Scientist: The target is a cation transporter from a Flavobacteriales bacterium, possibly just one domain of it, and the binder is a nanobody.

Target sequence: MSTPGNDTASTVTYRFATTGITCAGCANRAGSILSGLRGVISARVDHVTNTAEIKVVRDMLTFDDLLAALRPAGYGLVREAA

Starting nanobody: QVQLQESGGGLVQAGGSLRLSCAVSGSSFRIFNMGWYRQAPGKQREFVASINENGIPNYRDSVKGRFTISRDNAKNTVYLQMNSLKPEDTAVYYCNALMLDYDDEDRVYIYWGQGTQVTVSS

Structure prediction before any mutation:
């Protein structure tokens, strides 16, 4: 079907509420963890507002993939963010 | 035209080492992720390792400690150093790159290489 190098995808930006992220260092670590996942273009975590803004390649990863990446550090996300 | 050129595959004895390289040419896009997948006969293609533009790697569990991914952003090249190779590592290894146009950050281009054979004999 597709030839090498001929696939495209769109992006989507999600906003989530965070849990377990209570300091700037924790926010930076969470952002680094998320940004390392394949398909994450950028991740910004704000420990003051308890939000995360994550730009991803559409359909390349799931919410569960994000949670699994953060779980060992004790961090979490809630799917709907205000 | 964008091209991904893999090199470094071959035949090696178990316990040996190989270093794979993949160079991206023909693109001025932001390459925010590069990585390696592999496919053995009769199996699905599986993730091996990836690295983002800041050098943060990820590995499948079975290769951690044995494989090291790195990238040279100036050359748009990713490397996979494979040590302590096992017959189970035998597969075609595919380079992958994820790119964004700086002028259209809502469209991602996904490029695959043609693959390089790695064969590990016992």
């Amino acid at each position: 079907m597709s030839t090498p190098g001929n696939d495209t995808a769109s992006t989507v930006t999600y906003r989530f509420a965070t849990t377990g992220i209570t300091c700037a260092g924790c926010a930076n670590r969470a952002g680094s963890i998320l940004s390392g996942l394949r398909g994450v273009i950028s991740a910004r975590v704000d420990h003051v507002t308890n939000t995360a803004e994550i730009k991803v390649v559409r359909d390349m990863l799931t919410f569960d993939d994000l949670l699994a990446a953060l779980r060992p550090a004790g961090y979490g996300l809630v799917r709907e963010a205000a | 035209q964008v091209q991904l050129q893999e090199s470094g595959g071959g035949l090696v004895q178990a316990g040996g080492s190989l270093r794979l390289s993949c160079a991206v040419s023909g693109s001025s896009f932001r390459i925010f992720n590069m990585g390696w997948y592999r496919q053995a006969p009769g199996k699905q293609r599986e993730f091996v390792a990836s690295i983002n533009e800041n050098g943060i790697p990820n590995y499948r569990d079975s290769v951690k400690g044995r494989f090291t991914i790195s990238r040279d952003n100036a050359k748009n090249t990713v490397y996979l150093q494979m040590n302590s190779l096992k017959p189970e590592d035998t597969a075609v290894y595919y380079c992958n790159a994820l790119m964004l146009d700086y002028d259209d950050e809502d469209r991602v281009y996904i490029y695959w290489g043609q693959g390089t054979q790695v064969t590990v004999s016992s």

Where is the site?

Colleague: It spans the target's N-terminal stretch, residues S32 to I41, and a patch including K55, V57 and M60. Numbering runs sequentially along each chain, with no antibody scheme. All structures and outcomes here are predictions, untested by experiment.

Scientist: Each trial mutates the best design so far. What does N58S/V108L/Y111F do to the starting nanobody?

Colleague: It is expected to hurt badly. Originally, V108 in CDR3 pairs its backbone with target A9 and rests against target V57, while N58 and Y111 only graze the target. The mutant has no reliable pose, and the blame cannot be pinned on one mutation.

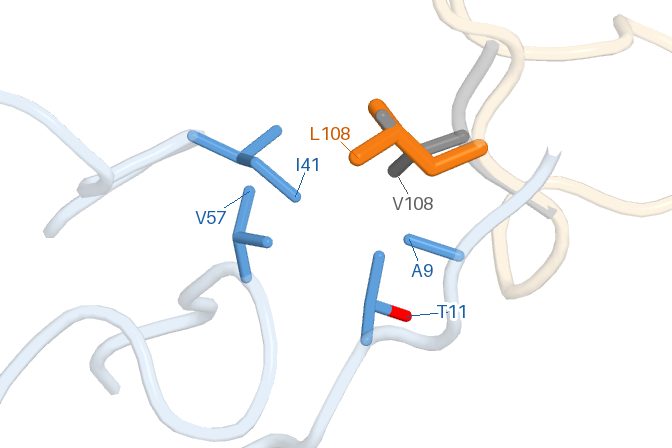
V108L beside target A9, T11, I41 and V57, with the old side chain gray, the new one orange and target residues blue. Throughout, dashed lines are the polar contacts of just the one model drawn; the text goes by what most predictions agree on, which may be fewer bonds.

Scientist: And N58I/R107T/Y111L?

Colleague: The modelled interface improves, and all three carry forward. Glancing contacts become real packing: I58 in CDR2 meets target L37, while T107 and L111 in CDR3 meet target T8 and N6. Isoleucine is a natural hydrophobic partner for leucine, though this trial cannot divide the credit.

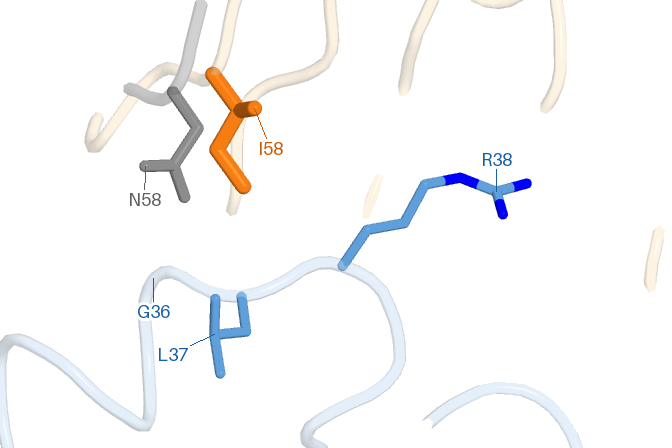
N58I beside target G36, L37 and R38.

Scientist: What about I56R/V108L/L111M?

Colleague: The modelled interface deteriorates sharply. I56 in CDR2 lies against target G36 beforehand, V108 against V57 and L111 against N6, but afterwards no placement is trustworthy. V108L appears in both collapses, which makes it a suspect without isolating it.

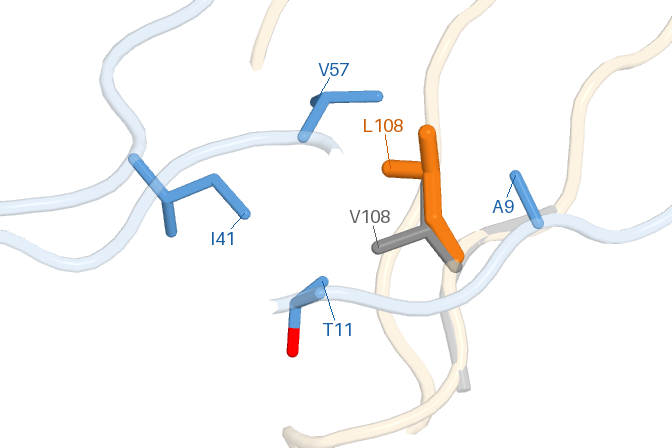
V108L beside target A9, T11, I41 and V57.

Scientist: What if tyrosine returns, with L111Y alone?

Colleague: That is expected to hurt, so leucine stays. Either residue packs against target N6, but with tyrosine the binder's framework loses two contacts: R45 with target P4, and W112's backbone hydrogen bond to N6. The ring may keep the target's N-terminal stretch from settling there.

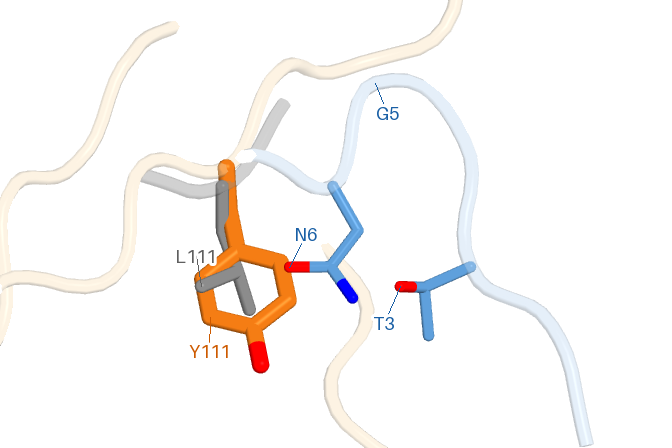
L111Y beside target T3, G5 and N6.

Scientist: How does S50D fare?

Colleague: It is expected to help and joins the best design so far. Serine at this CDR2 position hardly reaches target R38, whereas aspartate packs against it and forms a salt bridge, pairing opposite charges. In CDR1, F32 also gains packing on target G39, and N33 a hydrogen bond to that glycine's backbone.

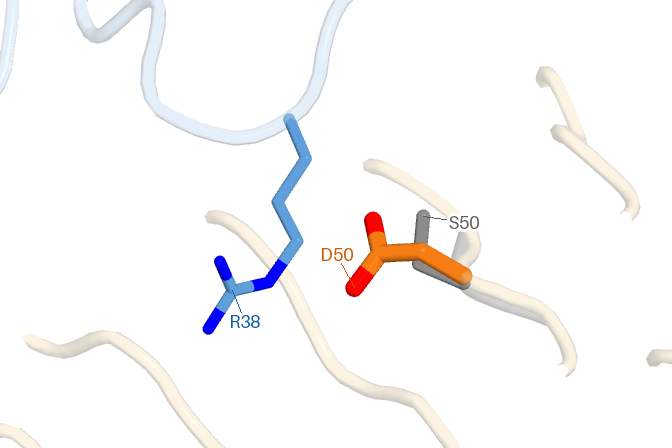
S50D beside target R38.

Scientist: What happens with I110K?

Colleague: The modelled interface deteriorates, and isoleucine stays. This CDR3 position keeps its backbone pairing and packing with target D7, and lysine even adds contact with target M60. The contacts don't explain the loss, though branched isoleucine may hold a strand shape better.

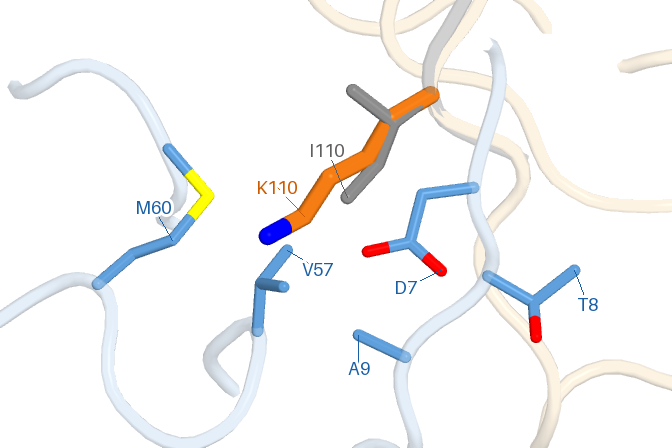
I110K beside target D7, T8, A9, V57 and M60.

Scientist: And N54D?

Colleague: The modelled interface is essentially unchanged, so the mutation is not kept. Neither residue at this CDR2 position holds a steady contact with the target, leaving the new charge without a partner. Binder D106 loses a hydrogen bond to target T11 at no clear cost.

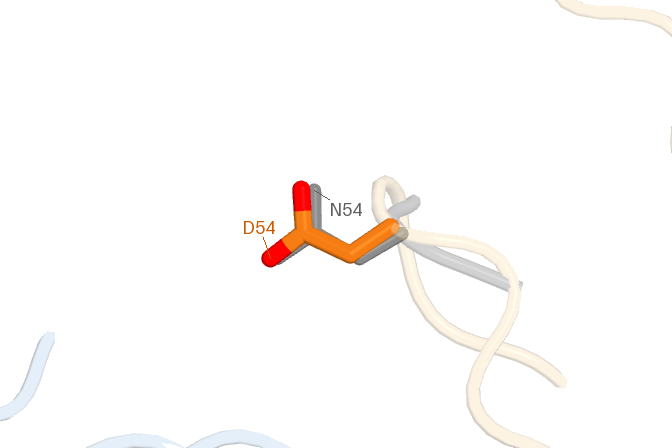
N54D, with no target residue close enough to be drawn.

Scientist: What does F29G do?

Colleague: The modelled interface improves, and glycine carries forward. Neither residue at this CDR1 position steadily touches the target, and binder T107 actually loses its packing on target T8. Glycine might let the loop settle more easily, but the contacts offer no explanation.

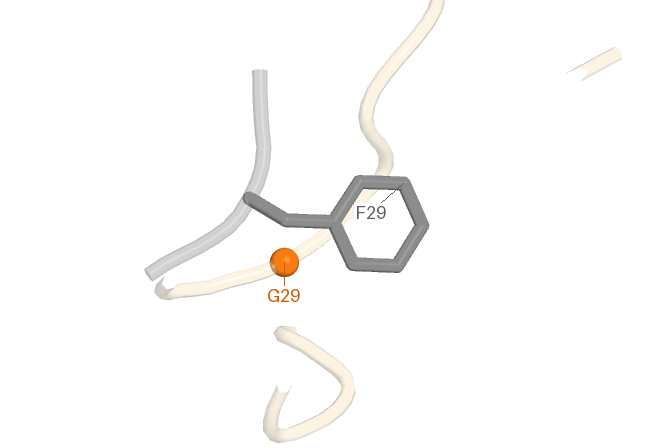
F29G, with no target residue near enough to be shown.

Scientist: With G29 in place, how does I110K fare?

Colleague: It is again expected to hurt and is dropped. The backbone pairing with target D7 survives, but side-chain packing moves from D7 to M60. Lysine forms a salt bridge with target D59, and binder T107 regains target T8. Extra contacts, even charged ones, need not make a better design.

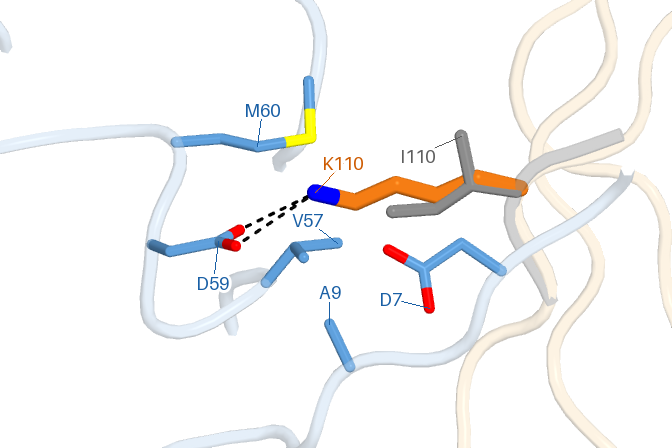
I110K beside target D7, A9, V57, D59 and M60.

Scientist: What about F32Y/N96P/Y109Q?

Colleague: This is expected to hurt severely. Beforehand, F32 packs against target G39, I41 and V57, N96 in CDR3 hydrogen-bonds to target R38, and Y109 rests on target T8. The mutant cannot be placed with confidence. Proline lacks asparagine's hydrogen-bonding side chain, but any of the three could be responsible.

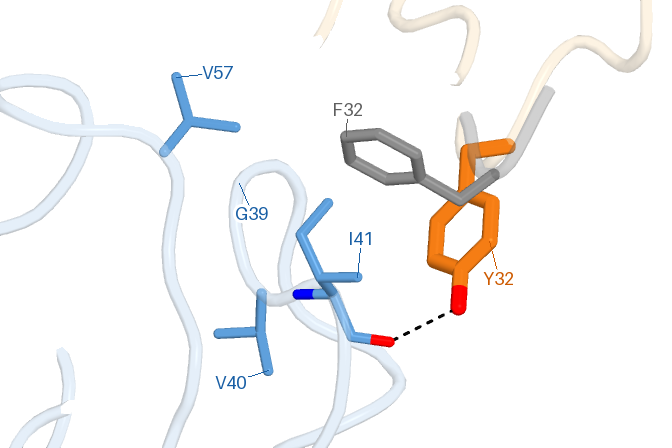
F32Y beside target G39, V40, I41 and V57.

Scientist: And going back to serine, with D50S?

Colleague: The modelled interface deteriorates, so aspartate remains. The salt bridge and packing with target R38 give way to a faint touch, and binder N33 loses its hydrogen bond to target G39. This mirrors S50D, suggesting that aspartate also steadies the neighbouring contacts.

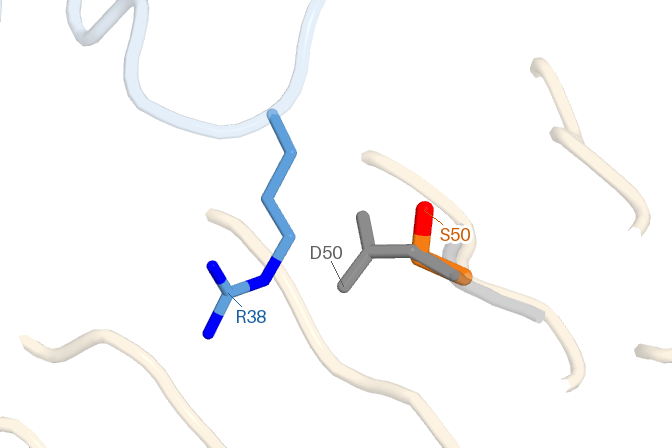
D50S beside target R38.

Scientist: How about V108T?

Colleague: The modelled interface deteriorates greatly, and valine stays. Threonine keeps the backbone pairing with target A9 and the packing on V57. Nearby, binder E105 gains a hydrogen bond to target T11 as D106 loses one, and T107 regains target T8. Those shifts hardly explain so large a loss. Threonine has valine's shape with a hydroxyl replacing a methyl, so polarity in a hydrophobic spot is the likely cost.

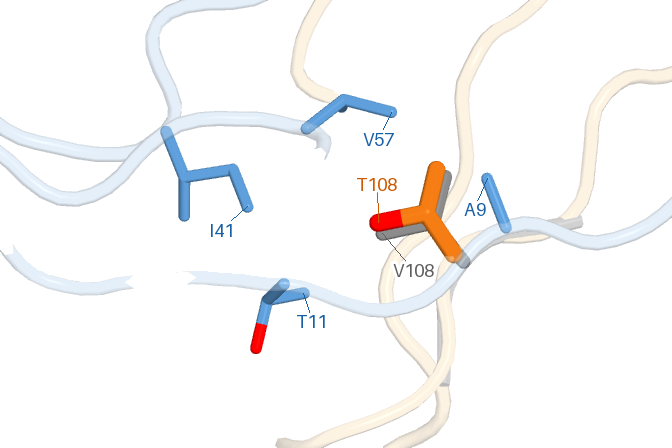
V108T beside target A9, T11, I41 and V57.

Scientist: What comes of D50W?

Colleague: It is expected to hurt a great deal. Tryptophan still lies against target R38 but cannot form the salt bridge, and binder N33 and L98 both lose their packing on that arginine. The large ring probably crowds them out.

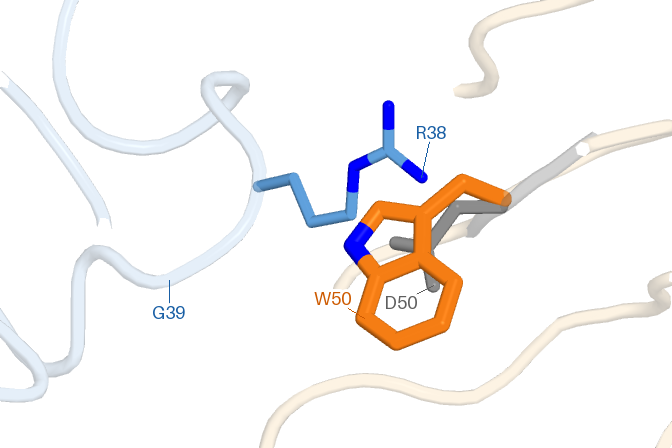
D50W beside target R38 and G39.

Scientist: And D50E?

Colleague: Here too the modelled interface deteriorates sharply, so D50 is retained. Glutamate keeps the charge and packs against target R38, yet makes no salt bridge, and binder N33 loses its packing there. One extra methylene apparently misplaces the carboxylate, so length seems to matter along with charge.

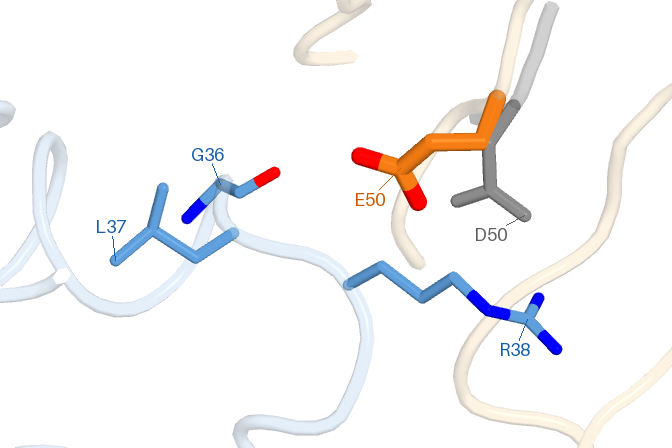
D50E beside target G36, L37 and R38.

Scientist: What does V108W do?

Colleague: It is expected to hurt heavily and is discarded. Valine's contacts with target A9 and V57 give way to a model with no dependable pose. Tryptophan is probably too bulky. Taken with V108T, this suggests the position needs something both small and nonpolar.

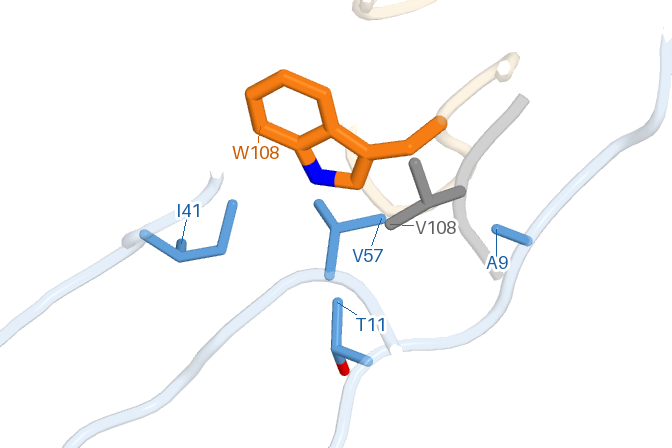
V108W beside target A9, T11, I41 and V57.

Scientist: And F32Y/T107K/I110Q?

Colleague: The modelled interface deteriorates drastically, so none is kept. Beforehand, F32 covers target G39, I41 and V57, T107 just brushes A9, and I110 pairs with D7. Afterwards no convincing pose emerges. F32Y features in two such failures, and its hydroxyl may suit that hydrophobic patch poorly, but it never appears alone.

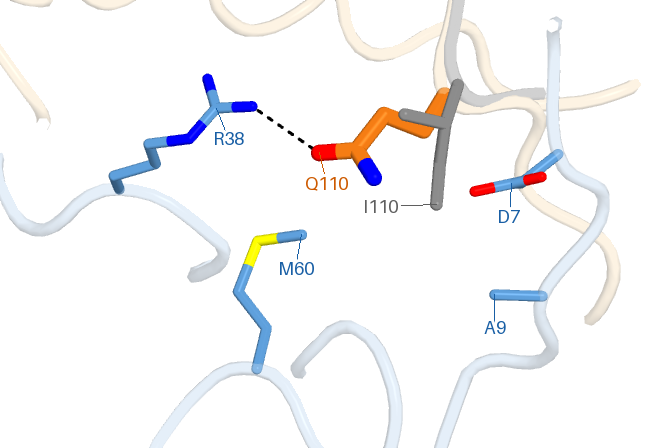
I110Q beside target D7, A9, R38 and M60.

Scientist: Which design is best overall?

Colleague: The one carrying F29G/S50D/N58I/R107T/Y111L, whose modelled interface is confident and greatly improved over the start.

Final nanobody: QVQLQESGGGLVQAGGSLRLSCAVSGSSGRIFNMGWYRQAPGKQREFVADINENGIPIYRDSVKGRFTISRDNAKNTVYLQMNSLKPEDTAVYYCNALMLDYDDEDTVYILWGQGTQVTVSS

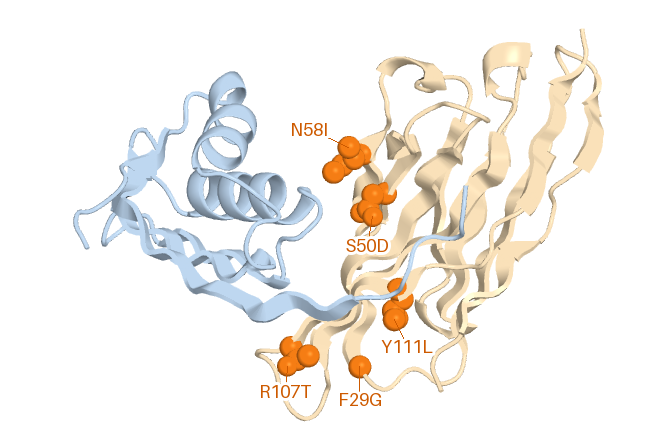
The whole final complex, with the target pale blue, the binder pale orange and side chains that differ from the start as orange spheres.

Scientist: So what does this target want from a binder?

Colleague: The predictions favor surrounding target R38 with a short acidic side chain at binder position 50, hydrogen bonds from Y37 and N96, and packing from N33 and L98. They also favor a CDR3 strand whose D106, V108 and I110 pair backbones with target T11, A9 and D7, with small, nonpolar valine at 108 and isoleucine at 110.

Around these, binder F32 and L100 cover target I41, and I58 meets target L37. Leucine at 111 goes with framework R45 and W112 holding the target's N-terminal stretch. Glycine at 29 is favored for reasons that remain unclear.

The predictions argue against serine, glutamate or tryptophan at 50, polarity or bulk at 108, lysine at 110 and tyrosine at 111. F32Y and V108L deserve caution, though the evidence against them comes only from combinations.